A minibinder for an ABM domain-containing protein, mutation by mutation

The surface we are looking at is mostly helical, with a short piece of strand and some loop beside it, and it mixes hydrophobic side chains with charged ones. It belongs to an ABM domain-containing protein from Alphaproteobacteria, and the binder that covered it was a minibinder of 68 residues. Every structure and binding outcome I describe was predicted by computer, and none was measured in an experiment.

Here is the target: MTAFNAVRFKVKLGREDDFLEAHRAAVADWPGLRHANMIKTGEGTYCIIAEWESLEAMAVARPQMIATLDSFRDTLETLDNGGVTDPVSGTVVLALK

And here is the starting binder: EPMSSMQRIVAELREEVAPESLEEALQQLIDKQGSLDESGKDILREVVLEFIDKDGNPVTKTFEFYND

In silico complex, binder last:
Amino acid sequence: MTAFNAVRFKVKLGREDDFLEAHRAAVADWPGLRHANMIKTGEGTYCIIAEWESLEAMAVARPQMIATLDSFRDTLETLDNGGVTDPVSGTVVLALK
Amino acid sequence: EPMSSMQRIVAELREEVAPESLEEALQQLIDKQGSLDESGKDILREVVLEFIDKDGNPVTKTFEFYND
């Protein structure tokens, strides 16, 4: 079943290019990753949205996700949840398009 | 080509979980595998999953993993 995850970030002023470049360097041929896009959601705020072939592919990608986060962690501000990431994930229950 | 901890857990779930419950068990795994903020390759982590097995029995099982 097709699955998605999304992760929100707040990036330190002046570190936006470092943040974006870290993602370009890391996200390539991850097994079962179909698409990944970074959107800007406001001043200094971003969200990466990824489509996966399955929840299995997403689950086993954890080491790659952590390694990628570690490469740009110092560009991030703390969020209201006390961490530097705000993730959500799930399967497609209704495909509208 | 050694399997990662997560690959082993996913393989175990495919063997043990009732087919109609597998997606829910995988969603639990993702929700409970811990924050990406708490990174560390040498830290043994645990996840407790609740699922229906192939015999129709409810199971609570602890799985151990590293960020490997």
């Amino acid at each position: 079943m097709t699955a998605f995850n999304a992760v929100r970030f707040k990036v330190k002023l002046g570190r936006e290019d470092d943040f974006l470049e870290a993602h370009r360097a890391a996200v390539a041929d991850w097994p079962g990753l179909r698409h990944a896009n970074m959107i800007k959601t406001g001043e200094g705020t971003y969200c990466i949205i990824a489509e996966w072939e399955s929840l299995e592919a997403m689950a086993v990608a954890r080491p790659q996700m952590i390694a990628t986060l570690d490469s740009f962690r110092d560009t991030l501000e703390t969020l209201d949840n006390g961490g530097v990431t705000d993730p959500v994930s799930g399967t497609v229950v209704l495909a509208l398009k | 080509e050694p399997m990662s901890s997560m690959q082993r857990i996913v393989a175990e779930l495919r063997e043990e979980v009732a087919p109609e419950s597998l997606e829910e068990a995988l969603q639990q795994l993702i929700d409970k595998q811990g924050s990406l903020d708490e990174s560390g390759k040498d830290i043994l982590r645990e996840v407790v999953l609740e699922f229906i097995d192939k015999d129709g029995n409810p199971v609570t099982k602890t799985f151990e993993f590293y960020n490997d």

From the binder's first helix, Met6, Gln7 and Val10 gathered around target Val60, while Arg14 formed a salt bridge with target Glu56. From its second helix, Leu26 and Ile30 covered target Leu55. The following loop offered backbone hydrogen bonds to target Arg62 and laid Leu36 against target Met65 and Ile66. Each mutant was made from the best design so far, which I will call the incumbent, and compared with it. The mutated residues always belong to the binder.

The first mutant had tyrosine in place of both Met6 and Ser39, and it ranked far lower. Met6 had rested on target Ala59 and Val60, while Ser39 had only grazed target Ile66, Asp70 and Arg73. The mutant could not be placed reliably on the target. Either ring may have been too bulky, but their effects could not be separated.

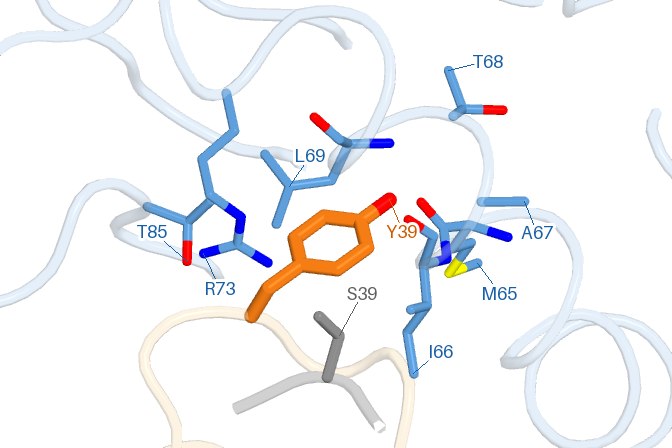
Tyrosine in place of Ser39, overlaid on the earlier pose near target Ile66, Leu69 and Arg73, with the old side chain gray, the new one orange and target residues blue. Dashes in these pictures mark polar contacts in a single prediction; only those that persist from model to model count as bonds in the text.

Next came tyrosine in place of Gln33, and computed binding went down. The glutamine had hydrogen-bonded to the backbone of target Ala59, and its own backbone had bonded to target Arg62. Tyrosine still lay against Arg62 but made neither bond, and binder Asn67 lost its hydrogen bond to that arginine too. The ring may have unsettled the neighboring contacts.

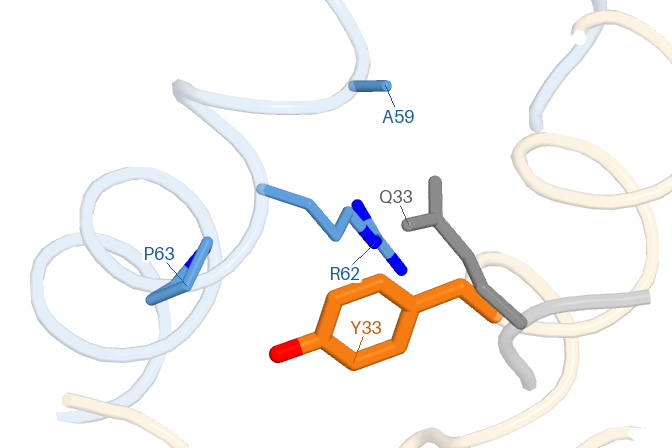
Tyrosine in place of Gln33, with target Ala59, Arg62 and Pro63.

Tyrosine in place of Gln33, together with leucine in place of Asp68, also ranked lower. The tyrosine again just leaned on target Arg62, and the leucine only brushed target Pro63 and Ile66, so it presumably buried little surface. Binder Asn67 lost both its bond to target Arg62 and its contact with Ile66.

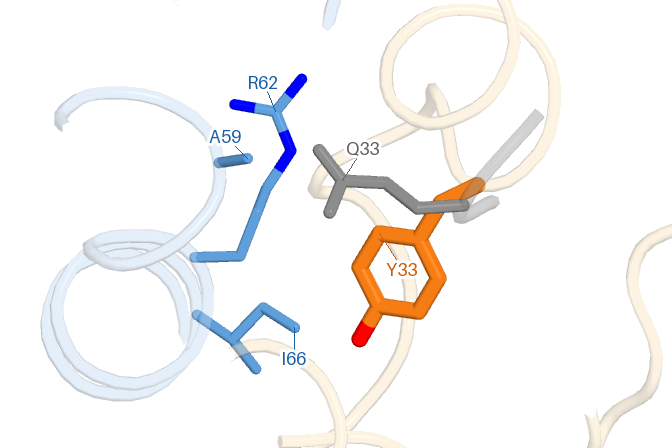
Tyrosine in place of Gln33, with target Ala59, Arg62 and Ile66.

With tyrosine in place of both Leu22 and Gln33, predicted affinity was lower. Position 22, previously without a steady contact, gained a hydrogen bond to target Glu56, and Tyr33 spread across target Arg62, Pro63 and Ile66. However, binder Asp37 lost a hydrogen bond to target Thr85, and binder Asn67 came off target Ile66. The new contacts apparently did not make up for the old.

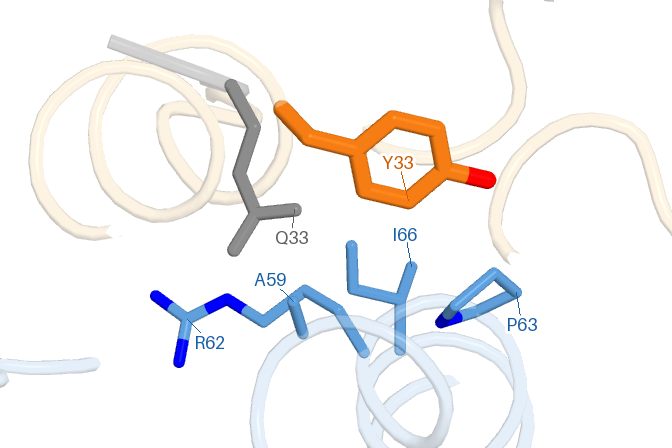
Tyrosine in place of Gln33, with target Ala59, Arg62, Pro63 and Ile66.

A mutant with aspartate in place of Glu23 and alanine in place of Gln33 was predicted to bind more tightly. The shorter acid left target Met1 and Thr91 for Leu55. Alanine gave up the bond to target Ala59 but kept both the backbone hydrogen bond and the packing with target Arg62. Binder Arg45 also no longer sat near that like-charged arginine, although two lower-ranked mutants had shared this relief. A small residue may suit position 33, but neither mutation was tested alone. Both were carried forward in the new incumbent.

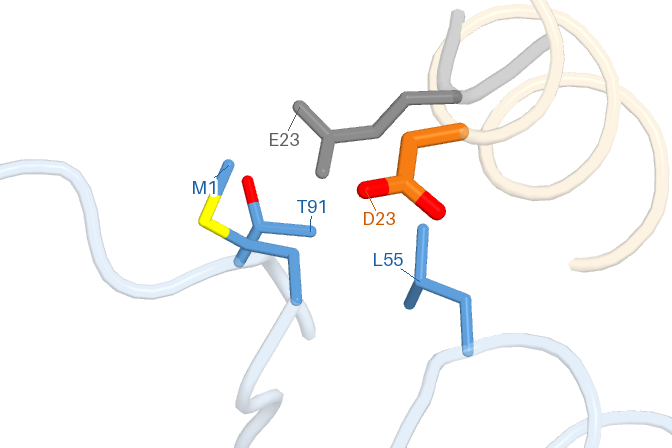
Aspartate in place of Glu23, with target Met1, Leu55 and Thr91.

Valine in place of Gln7 sent computed binding far down. Glutamine had lain against target Val60, and the mutant had no dependable binding position. Valine is shorter, branches near the backbone and is less comfortable in a helix, any of which could have mattered.

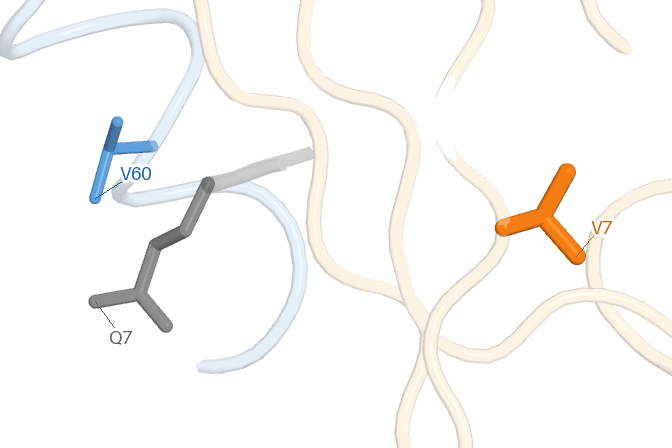
Valine in place of Gln7, overlaid on the earlier pose beside target Val60.

Aspartate in place of Phe65 ranked far lower. This strand residue had made only glancing contact with target Arg62, which hardly explains why no convincing complex emerged. An acid near an arginine sounds attractive, but the ring may have been supporting the binder's own fold.

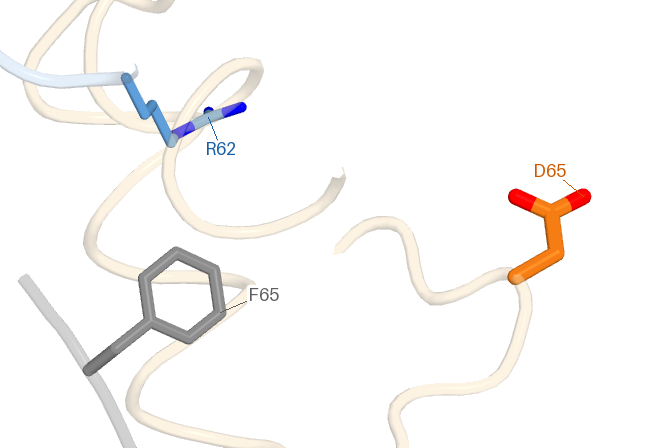
Aspartate in place of Phe65, overlaid on the earlier pose beside target Arg62.

With tyrosine in place of Leu26, the binder was predicted to bind much more weakly. Leucine had fitted against target Leu55 and Glu56, whereas the mutant's placement was uncertain. I would infer that this spot suited a compact hydrophobic side chain better than a long ring with a polar tip.

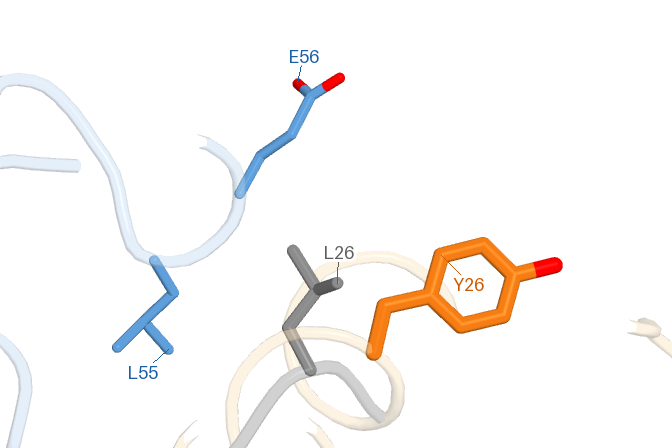
Tyrosine in place of Leu26, overlaid on the earlier pose beside target Leu55 and Glu56.

Then came tyrosine in place of Ala33, and predicted affinity was far lower. Alanine had nestled against target Arg62 and bonded to it through the backbone. This time the tyrosine mutant gave no trustworthy arrangement to inspect, but the direction agreed with the earlier tyrosines at this position.

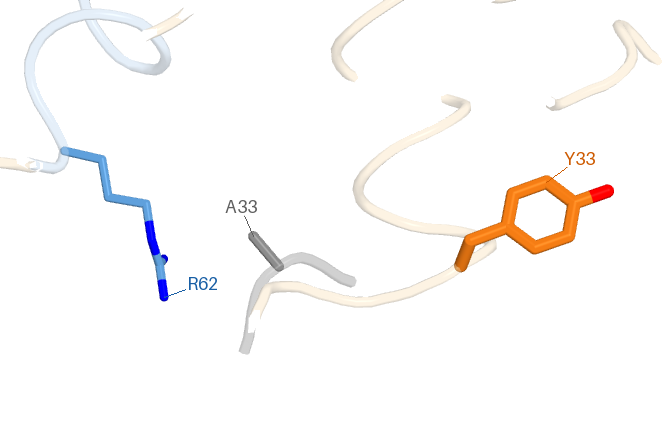
Tyrosine in place of Ala33, overlaid on the earlier pose beside target Arg62.

Serine in place of Asp23, combined with tyrosine in place of Leu36, ranked lower. Aspartate had rested on target Leu55, while serine only skimmed it and Met1. Tyrosine met the same target residues as leucine had, Arg62, Met65 and Ile66, so its extra size brought no new partner. Either mutation could have been responsible.

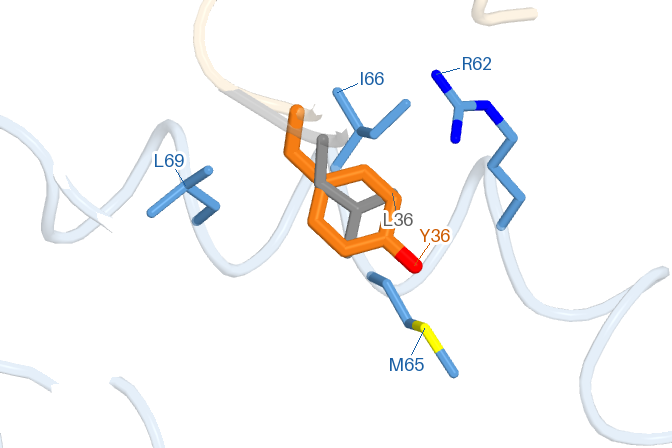
Tyrosine in place of Leu36, with target Arg62, Met65, Ile66 and Leu69.

For tyrosine in place of Ala33 with phenylalanine in place of Gly34, computed binding fell steeply. Both rings lay on target Arg62, and the phenylalanine also reached Ile66. Yet both positions lost their backbone hydrogen bonds to the arginine, and binder Asn67 lost its bond as well. This suggests that covering Arg62 was a poor substitute for giving it polar partners.

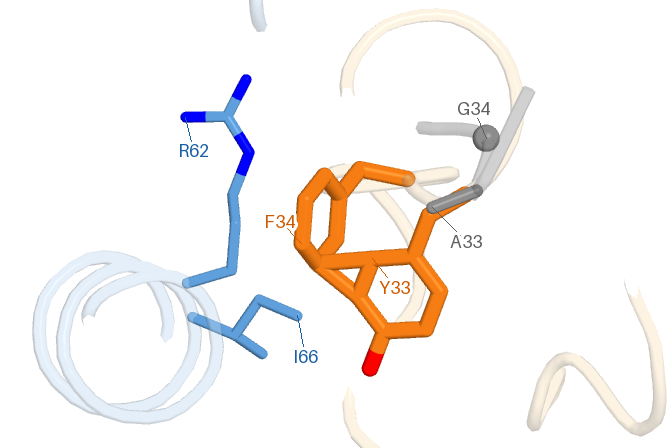
Phenylalanine in place of Gly34 and tyrosine in place of Ala33, with target Arg62 and Ile66.

The mutant with glutamate in place of Ser4 and tyrosine in place of Arg14 ranked far lower. Ser4 had scarcely reached target Pro63, whereas Arg14 had lain along target Glu56 in a salt bridge. No reliable complex was found. Removing that charge pair is a plausible cause, though the added glutamate may have contributed.

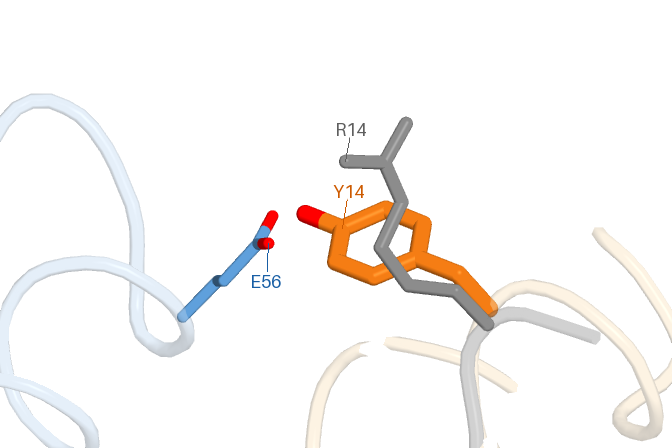
Tyrosine in place of Arg14, overlaid on the earlier pose beside target Glu56.

Glutamate in place of Ser4, now with tyrosine in place of Gly34, gave much lower predicted affinity. The glutamate settled on target Pro63. The tyrosine touched target Arg62 and Met65 and hydrogen-bonded to the backbone of Met58 and Arg62, but glycine's backbone bond to Arg62 was gone. Glycine allows turns that other residues strain to make, so the loop may have needed it, although it was never replaced alone.

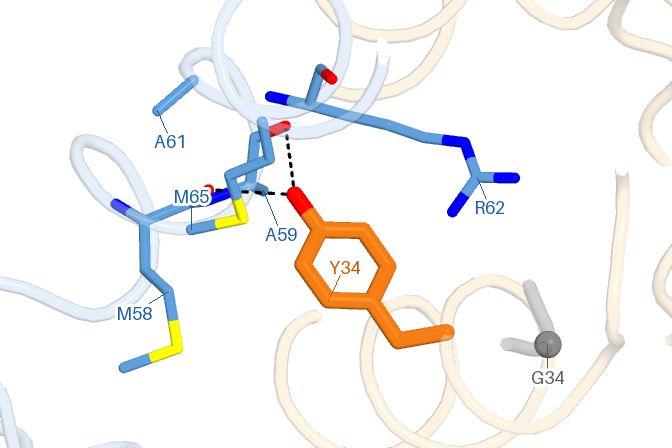
Tyrosine in place of Gly34, with the old binder overlaid on the new pose near target Met58, Arg62 and Met65.

Valine in place of Gln7 plus threonine in place of Glu38 was predicted to bind far more weakly. Gln7 had touched target Val60, Glu38 had no lasting target contact, and the mutant could not be positioned with any certainty. Valine alone had done the same, so we learned little about the threonine beyond its failure to compensate.

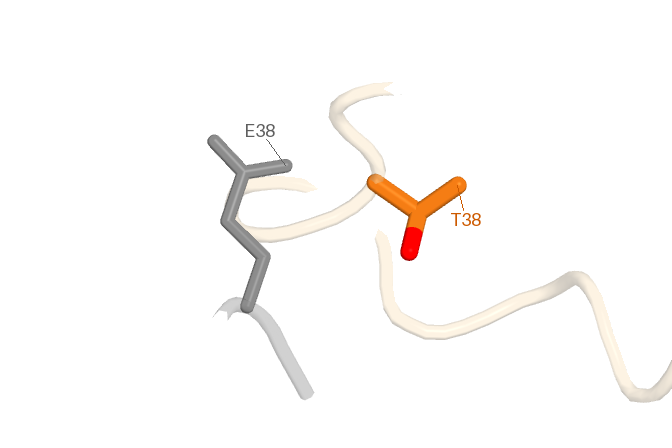
Threonine in place of Glu38, overlaid on the earlier pose, with no target residue near enough to draw.

Glutamate in place of Leu26 ranked far lower. Leucine's contacts with target Leu55 and Glu56 gave way to an ill-defined complex. In the old arrangement, a negative charge would have sat beside a hydrophobic residue and another acid. Taken with the tyrosine result, this suggests that both shape and hydrophobicity mattered here.

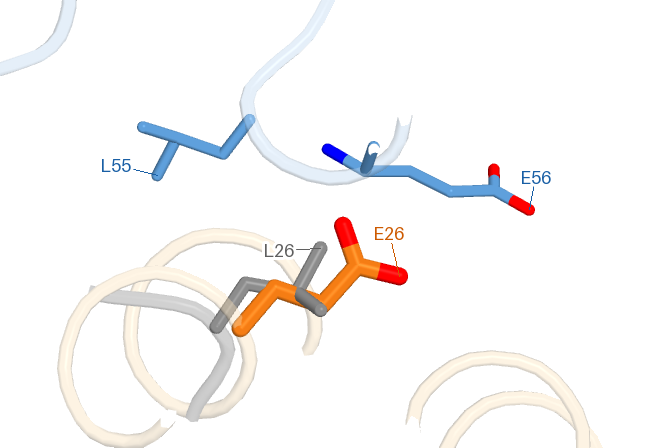
Glutamate in place of Leu26, overlaid on the earlier pose beside target Leu55 and Glu56.

With glutamate in place of Met6, computed binding dropped sharply. In the incumbent, methionine had rested against target Ala59 and Arg62, and the mutant found no clear seat on the target. Although glutamate could in principle pair with the arginine, the position seemed to favor a flexible, nonpolar chain.

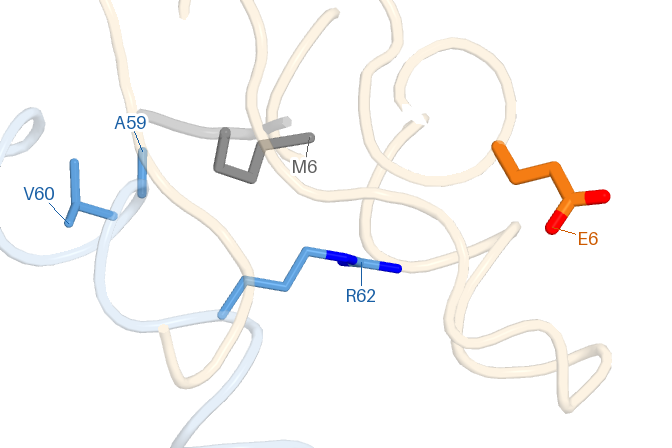
Glutamate in place of Met6, overlaid on the earlier pose beside target Ala59, Val60 and Arg62.

Tyrosine in place of Phe65 ranked higher. Where phenylalanine had just grazed target Arg62, tyrosine made a hydrogen bond to it. Elsewhere, binder Ser4 and Gln7 closed onto target Pro63, and Gln7 bonded to the backbone of target Val60, while binder Ile30 lost contact with target Met58. Unlike aspartate, tyrosine kept the ring while adding a polar partner for the arginine, which probably explains the difference. This mutant became the incumbent.

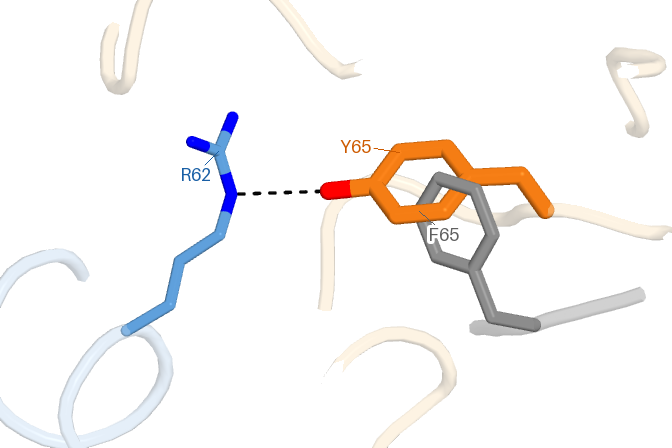
Tyrosine in place of Phe65, with target Arg62.

Threonine in place of Ser4 lowered predicted affinity. Both residues sat against target Pro63, but binder Gln7 lost its contact with that proline and its bond to the backbone of target Val60. The extra methyl group may have nudged the first helix. Binder Ala33 and Asn67 gained packing with target Arg62 and Ile66, respectively, but the incumbent stayed.

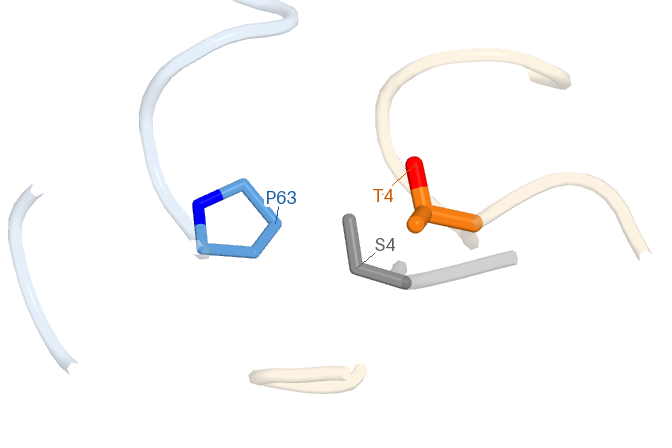
Threonine in place of Ser4, with target Pro63.

The best design overall therefore carried aspartate in place of Glu23, alanine in place of Gln33 and tyrosine in place of Phe65. It ranked far higher than the starting binder, and its interface was predicted with confidence.

Here is its sequence: EPMSSMQRIVAELREEVAPESLDEALQQLIDKAGSLDESGKDILREVVLEFIDKDGNPVTKTFEYYND

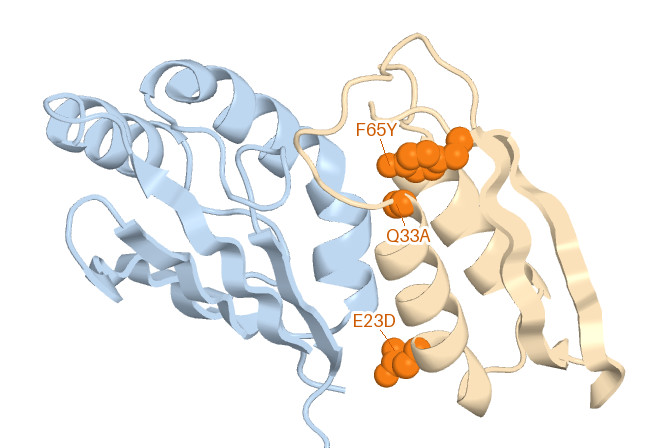
The whole final complex, with the target pale blue, the binder pale orange and the side chains that differ from the start as orange spheres.

So what did this target want from a binder? Above all, the predictions favored hydrogen-bond partners around target Arg62, supplied by the backbone of binder Gly34 and Ser35 and by Tyr65 and Asn67. That arrangement went with a small residue at binder position 33, glycine at 34 and a hydroxyl-bearing ring at 65.

Along the target's helical surface, they favored nonpolar side chains of moderate size: binder Met6 on target Ala59, binder Leu26 on target Leu55, and binder Leu36 on target Met65 and Ile66. Around these, binder Gln7 reached the backbone of target Val60, a small serine at binder position 4 sat by target Pro63, and binder Arg14 paired with target Glu56. The best design also linked binder Gln27, Asp37 and Lys41 to target Ser89, Thr85 and Asp70, respectively, though no mutation tested those positions.

The predictions argued against acids at binder positions 6, 26 and 65, against valine at 7 and threonine at 4, and against tyrosine at 26 or 33. Rings at 6, 34 and 36 were suspect too, but were seen only alongside other mutations. On this surface, bulkier side chains often found new contacts in designs that still ranked lower, and the predictions preferred modest changes that preserved the loop's hydrogen bonds to target Arg62.